User: The target is a bacterial CBS domain-containing protein, and the binder is a nanobody.

Target: MIEKKLVRARDVMRKQVPTIDGMATARDAANMMKEHQVSSLIVNKRDENDAYGLISIQDLITEVMIPAREADMVNVYELMTKPIISVSADMDIRYVIRLLHRVNMRRAPVEENGHLVGMVTLTSLVLDHDLF

Starting nanobody: DVQLVESGGGLVQPGGSLRLSCAASGRTFNTYSMGWFRQAPGKEREFIGAITWSGGSTYYAVSEKGRFTISRDNSKNTLYLQMNSLRPEDTAVYYCAANEQISLSGSSSYYDYWGQGTLVTVSS

Predicted structure:
């Protein structure tokens, strides 16, 4: 019987992940999204015991643009979704997919020893890695 | 590995200006975000600001906005810190730091590579 090879988050993750500090402004976030052509940023943990956050274009629309707040006067930590889950770099990708589906998330930061090492997205898992 | 070497430190009078340089060598420079930190005698290391590889995005500590400007010249693999309106409180060892991630972070724990520092003294 041929045993299936284990595929882990580290084997399929994107290693270059745009991240931003919670103390940055909404304008800083918008500028970074523009520069890297992304619609969301991972918000850094403050320490090894903290959780990651996520700030998106939608957060900027609903919390800054619609209420007409000054983007330089609003910090990322005021707008972000936190906590978001992260996954271990060693986690079997089948469980990563099931977990993301169950929590209704499309992406997660990948951690190794408390450090961000990458990101997985459901889109890339379907399109880029021949998992089926 | 990446090596970082700061230069341009020295003695400057209050109100003066100084430009620090950080020359990077080693691996490909084009995916590293870089930052400036400083450490005054008897104080903890303090974040000044960070800049992405492309130079399109910067993030400054709130206290340093307006006086300090971070820039980079990728053709020379060099990061700069322009400091204006210097005060005695700016006396410190200034460090440049880099990480392989595309990130703007004020936390020193996110930087993998560090220079040895250059001393800036602001005094009459």
């Amino acid at each position: 019987m041929i045993e299936k090879k284990l595929v882990r988050a580290r084997d399929v993750m994107r290693k270059q992940v745009p991240t931003i500090d919670g103390m940055a402004t909404a304008r800083d976030a918008a500028n970074m999204m523009k520069e890297h052509q992304v619609s969301s940023l991972i918000v850094n943990k403050r320490d090894e015991n903290d959780a990651y956050g996520l700030i998106s274009i939608q957060d900027l629309i609903t919390e800054v643009m619609i209420p007409a707040r000054e983007a330089d006067m609003v910090n990322v930590y005021e707008l972000m979704t936190k906590p978001i889950i992260s996954v271990s770099a060693d986690m079997d990708i089948r469980y990563v997919i099931r977990l993301l589906h169950r929590v209704n998330m499309r992406r997660a930061p990948v951690e190794e020893n408390g450090h961000l090492v990458g990101m997985v997205t459901l889109t890339s898992l379907v399109l880029d890695h021949d998992l089926f | 590995d990446v090596q970082l070497v700061e230069s341009g430190g020295g003695l400057v009078q209050p109100g003066g200006s100084l430009r620090l340089s950080c020359a990077a060598s080693g691996r490909t420079f084009n995916t590293y975000s870089m930052g400036w930190f400083r450490q005054a005698p008897g104080k903890e290391r303090e974040f000044i600001g960070a800049i992405t590889w492309s130079g399109g995005s910067t993030y400054y500590a709130v206290s340093e906005k307006g006086r300090f400007t971070i820039s980079r010249d990728n053709s020379k693999n060099t990061l700069y810190l322009q400091m204006n309106s210097l005060r005695p409180e700016d006396t410190a060892v200034y460090y440049c730091a880099a990480n392989e991630q595309i990130s703007l972070s004020g936390s020193s724990s996110y930087y993998d590579y560090w220079g040895q520092g250059t001393l800036v003294t602001v005094s009459s």

Where is the site?

Reply: It centres on the target's loop from Gln16 to Thr25 and the helix carrying Met32, Glu35 and His36. Numbering is sequential along each chain, with no antibody scheme. All structures and shifts in binding here are computed predictions, unconfirmed by experiment.

User: What happens with N30S, G55S and S103T in the nanobody?

Reply: Asn30 in CDR1 has no stable contact, Gly55 in CDR2 grazes target Glu35, and Ser103 in CDR3 rests against target Thr19. Predicted affinity falls sharply. The variant has no reliable placement, so contacts cannot say which change is responsible.

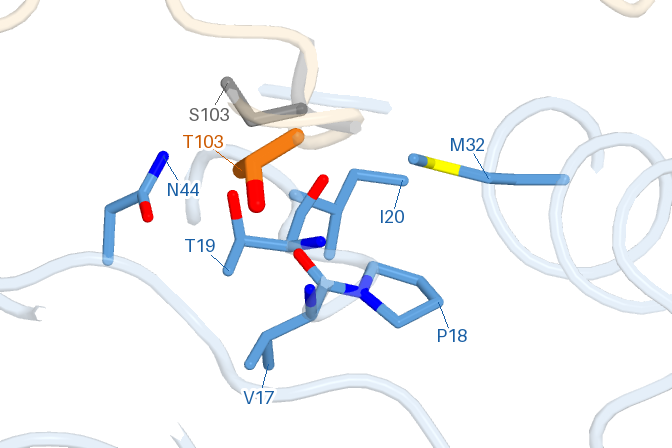
S103T is overlaid on the earlier pose, with the old side chain gray, the new one orange, and target residues including Thr19 and Met32 blue. Only one of the repeated predictions is pictured each time, with dashes for its possible hydrogen bonds; the text counts only contacts that most of the models share.

User: And G55S alone?

Reply: Replacing the glycine that brushes target Glu35 makes predicted affinity fall below that of the start, still the running best. No dependable pose emerges. Serine may sacrifice glycine's flexibility without gaining a useful contact.

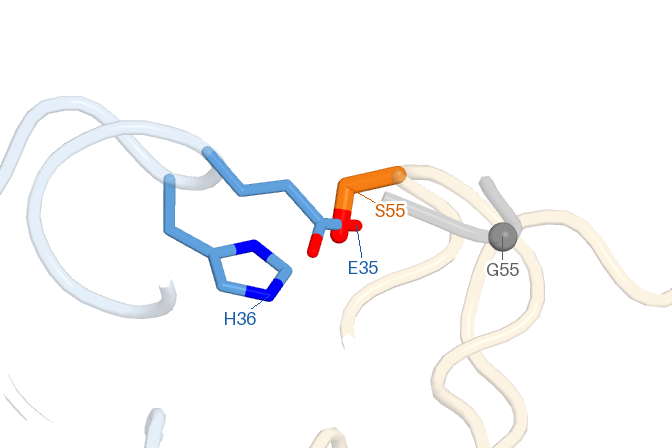
G55S is overlaid on the earlier pose beside target Glu35 and His36.

User: What about G55S with Q101R and S103T?

Reply: Gln101 in CDR3 hydrogen-bonds to the backbone of target Leu116, while Gly55 and Ser103 meet target Glu35 and Thr19. Predicted affinity falls, and the new contacts are uncertain. Since G55S loses by itself, this says little about its companions.

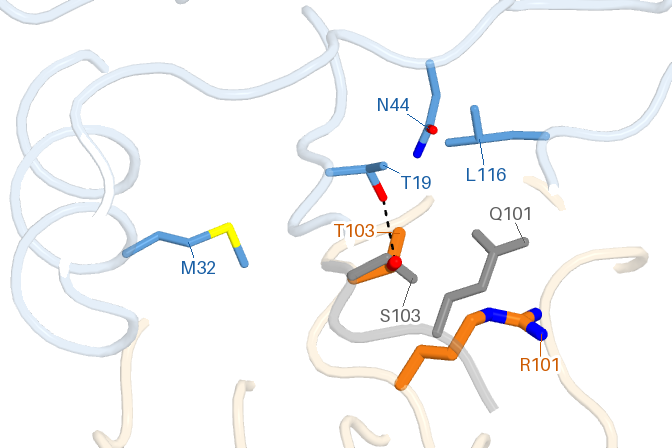
S103T and Q101R appear with target Thr19, Met32, Asn44 and Leu116.

User: How does S57T fare?

Reply: Ser57 in CDR2 hydrogen-bonds to target Glu35 through both backbone and side chain. With threonine, predicted affinity falls and the pose is unresolved. The hydroxyl survives, so the added methyl may crowd the helix or turn that hydroxyl away.

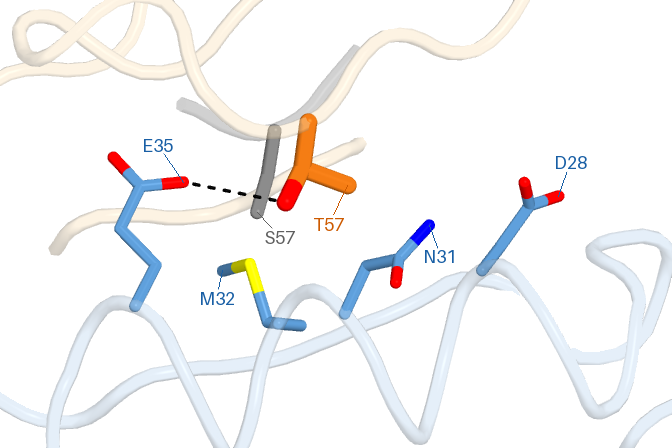
S57T appears with target Asp28, Asn31, Met32 and Glu35.

User: Suppose N30S, G55S and Q101R come together?

Reply: Asn30 lacks a lasting partner, Gly55 skims target Glu35, and Gln101 bonds to target Leu116. There is a large fall in predicted affinity, with no trustworthy structure to explain it. Both variants containing N30S do badly, but neither isolates it.

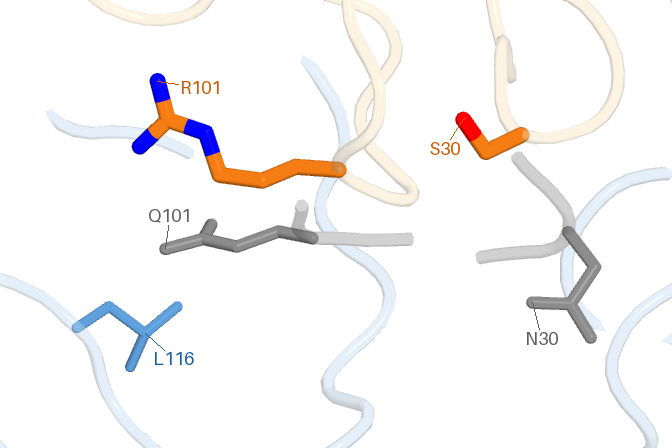
Q101R and N30S are shown with target Leu116.

User: What do N99L, Q101R and S103T do?

Reply: Asn99 in CDR3 makes no consistent contact, Gln101 bonds to target Leu116, and Ser103 touches target Thr19. Predicted affinity rises greatly, and all three changes carry forward in a new running best.

Thr103 hydrogen-bonds to target Thr19, Arg101 lies against Leu116 instead of bonding to it, and Leu99 still has no regular partner. Nearby, binder Leu104 gains packing with target Ile20 and a backbone hydrogen bond to Asn44, and binder Ser105 bonds to Asp21. Binder Thr52 loses its packing with Glu35. CDR3 seems to sit more snugly along the target loop, though no single change can take the credit.

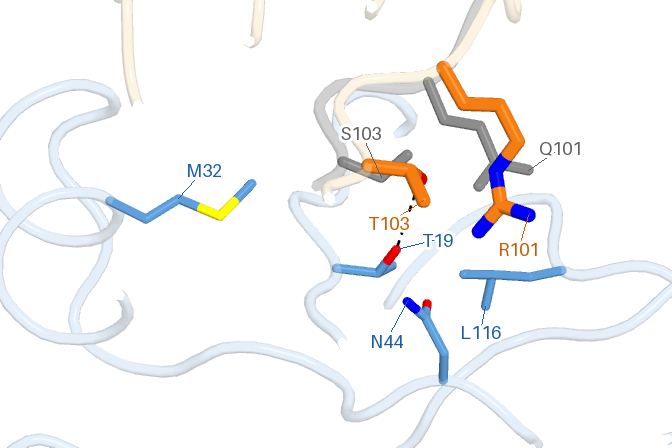
S103T and Q101R are drawn with target Thr19, Met32, Asn44 and Leu116.

User: From there, what about R101Q, G106E and Y110F?

Reply: In CDR3, Arg101 touches target Leu116, and Gly106 bonds through its backbone to Asp21. Tyr110 leans on target Asn44 and hydrogen-bonds to the Lys45 backbone. Predicted affinity falls steeply, leaving no credible pose. Glutamate might repel Asp21, and phenylalanine lacks tyrosine's bonding hydroxyl, but the effects cannot be separated.

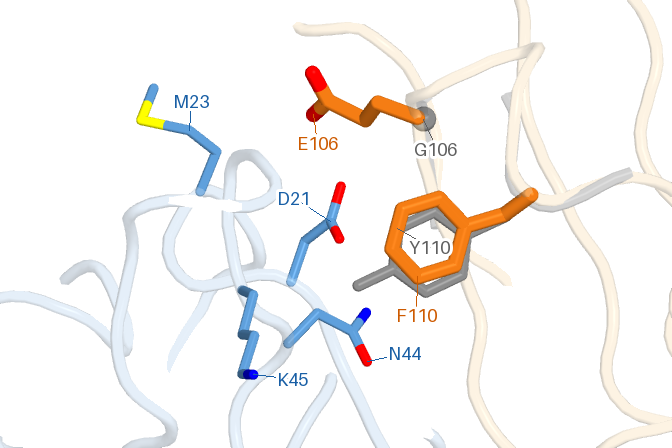
Y110F and G106E are overlaid on the earlier pose near target Asp21, Met23, Asn44 and Lys45.

User: And Y59A?

Reply: In the running best, Tyr59 of CDR2 hydrogen-bonds to target Asp21 and lies across Asp21, Met23 and Ala24. Alanine brings a large fall in predicted affinity. The placement is uncertain, but a methyl group probably cannot replace either the ring's broad packing or its hydroxyl.

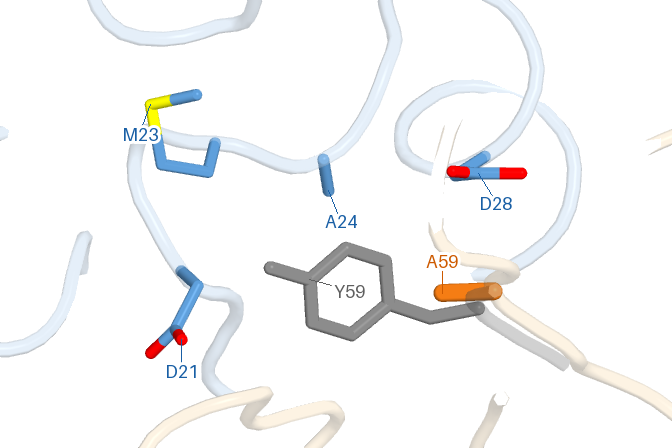
Y59A appears with target Asp21, Met23, Ala24 and Asp28.

User: What does G55R do?

Reply: Gly55 now lightly touches target Glu35 and His36. Predicted affinity rises, so Arg55 joins the running best. It packs against both residues and hydrogen-bonds to the Glu35 backbone. Its length probably reaches surface that serine could not, although serine was tried before CDR3 changed. A positive charge may also suit the acidic Glu35.

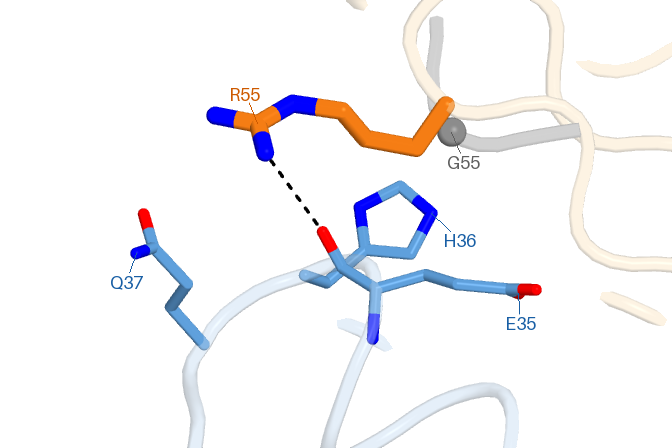
G55R appears with target Glu35, His36 and Gln37.

User: How about T52H?

Reply: Thr52 in CDR2 sits against target His36 and hydrogen-bonds to it. Predicted affinity falls far below the running best. The variant cannot be placed reliably; an imidazole ring may be too bulky for the space threonine fills.

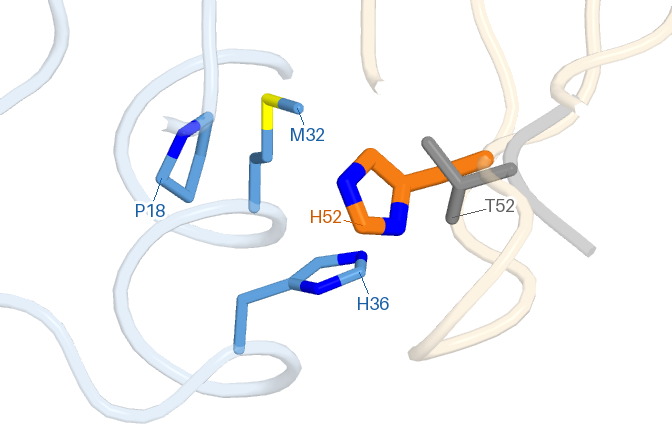
T52H is overlaid on the earlier pose near target Pro18, Met32 and His36.

User: What happens with G106F?

Reply: Gly106 offers a backbone hydrogen bond to target Asp21. With phenylalanine, predicted affinity falls sharply. The bond persists, and the ring adds packing with target Asp21, Met23 and Ala24. Binder Tyr32 also gains contact with His36, and Thr103 bonds to the Thr19 backbone. However, binder Thr52 loses its hold on His36, and Arg55 its bond to Glu35. The ring may shift the nanobody at CDR2's expense, so added contacts need not mean a better fit.

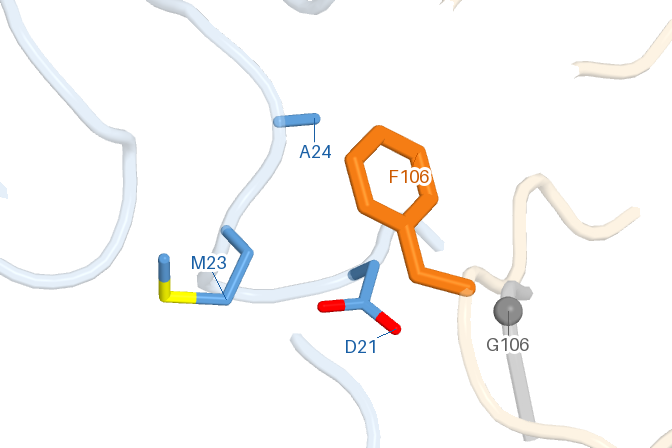
G106F appears with target Asp21, Met23 and Ala24.

User: And S54T, S57F and L104W together?

Reply: Ser54 grazes target His36, while Ser57 touches Met32 and hydrogen-bonds to Glu35 and His36. Leu104 pairs its backbone with those of target Thr19 and Asp21, bonds to Asn44, and nestles against Ile20 and Met32. Predicted affinity falls heavily, with no clear pose. Two aromatic rings may overfill closely fitted positions, though no change is isolated.

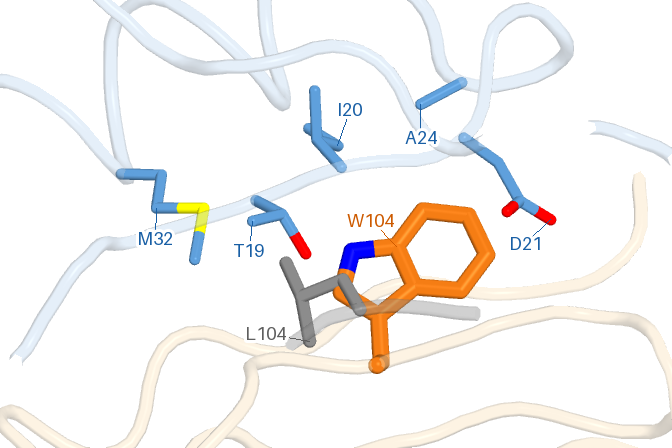
L104W is overlaid on the earlier pose among target Thr19, Ile20, Asp21, Ala24 and Met32.

User: What about S57I?

Reply: This replaces the serine that touches target Met32 and bonds to Glu35 and His36. The result is a steep fall in predicted affinity. Ile57 rests on Met32 and Glu35 but forms neither hydrogen bond. Binder Thr52 moves its packing from His36 to Met32, and Thr103 gains contact with Thr19. Together with S57T, this suggests the position needs a small, unbranched side chain with a hydroxyl.

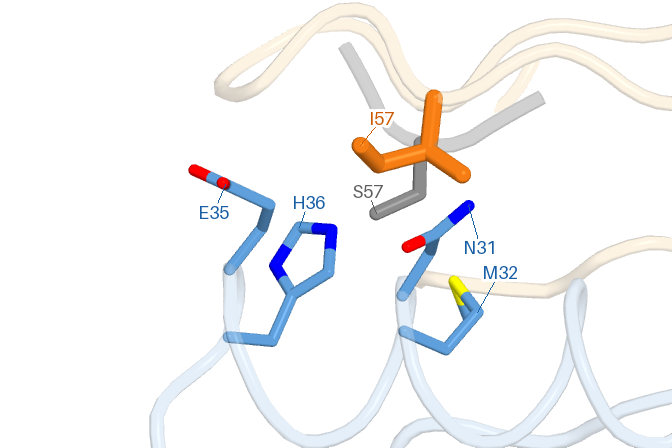
S57I appears with target Asn31, Met32, Glu35 and His36.

User: How does I102H fare?

Reply: Ile102 in CDR3 lies against target Pro18 and His36 and pairs backbones with Thr19. Predicted affinity falls markedly. Histidine keeps those contacts, so they do not explain the result. Elsewhere, binder Thr52 loses His36 and Arg55 loses its bond to Glu35, hinting that the more polar ring disturbs CDR2's fit on the helix.

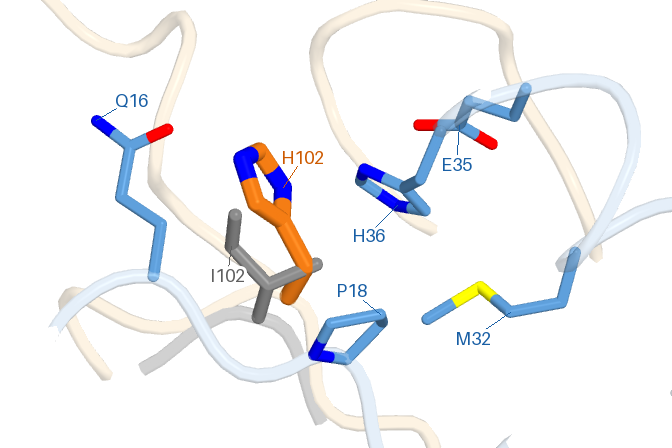
I102H appears with target Gln16, Pro18, Met32, Glu35 and His36.

User: What do S57D, Y59A and L104I do?

Reply: Ser57 bonds to target Glu35 and His36, Tyr59 covers Asp21, Met23 and Ala24, and Leu104 grips the target loop and Met32. Predicted affinity falls greatly, and the new contacts are unresolved. Y59A alone already causes a large loss. Aspartate may also repel Glu35, while isoleucine's effect is unknown.

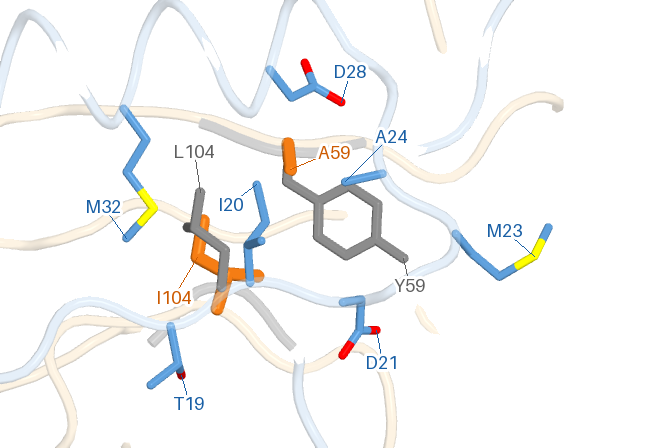
L104I and Y59A are overlaid on the earlier pose near target Ile20, Asp21, Met23 and Met32.

User: Which design is best overall?

Reply: The one carrying G55R, N99L, Q101R and S103T. Its predicted affinity is far above the start's, and its interface is modelled with confidence.

Sequence: DVQLVESGGGLVQPGGSLRLSCAASGRTFNTYSMGWFRQAPGKEREFIGAITWSRGSTYYAVSEKGRFTISRDNSKNTLYLQMNSLRPEDTAVYYCAALERITLSGSSSYYDYWGQGTLVTVSS

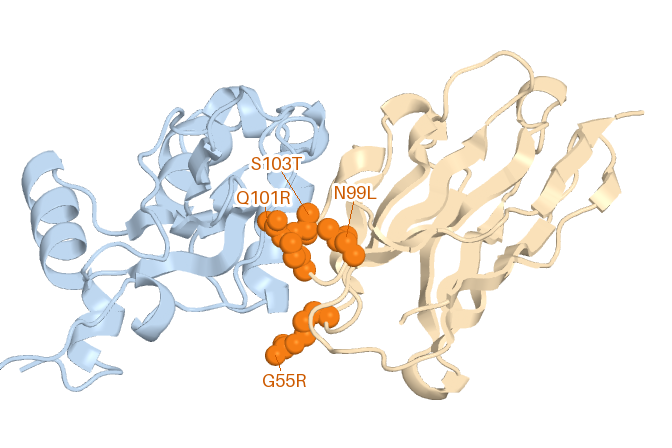
The whole complex shows the target in pale blue, the binder in pale orange, and side chains differing from the start as orange spheres.

User: What does this target want from a binder?

Reply: The predictions favor a CDR3 that pairs its backbone with target Thr19 and Asp21. Aliphatic Ile102 and Leu104 cover target Pro18, Ile20 and Met32, small polar Thr103 and Ser105 add hydrogen bonds, and Tyr110 reaches target Asn44 and Lys45. Binder Leu99, Arg101 and Thr103 are supported only as a set.

In CDR2, they favor small hydroxyl side chains at 52 and 57 facing the target helix, a long arginine at 55 over Glu35 and His36, and tyrosine at 59 across Asp21, Met23 and Ala24. They disfavor extra bulk at binder positions 52, 57 and 106, serine at 55, histidine at 102, trimming Tyr59, and new packing that costs CDR2 its hydrogen bonds to the helix.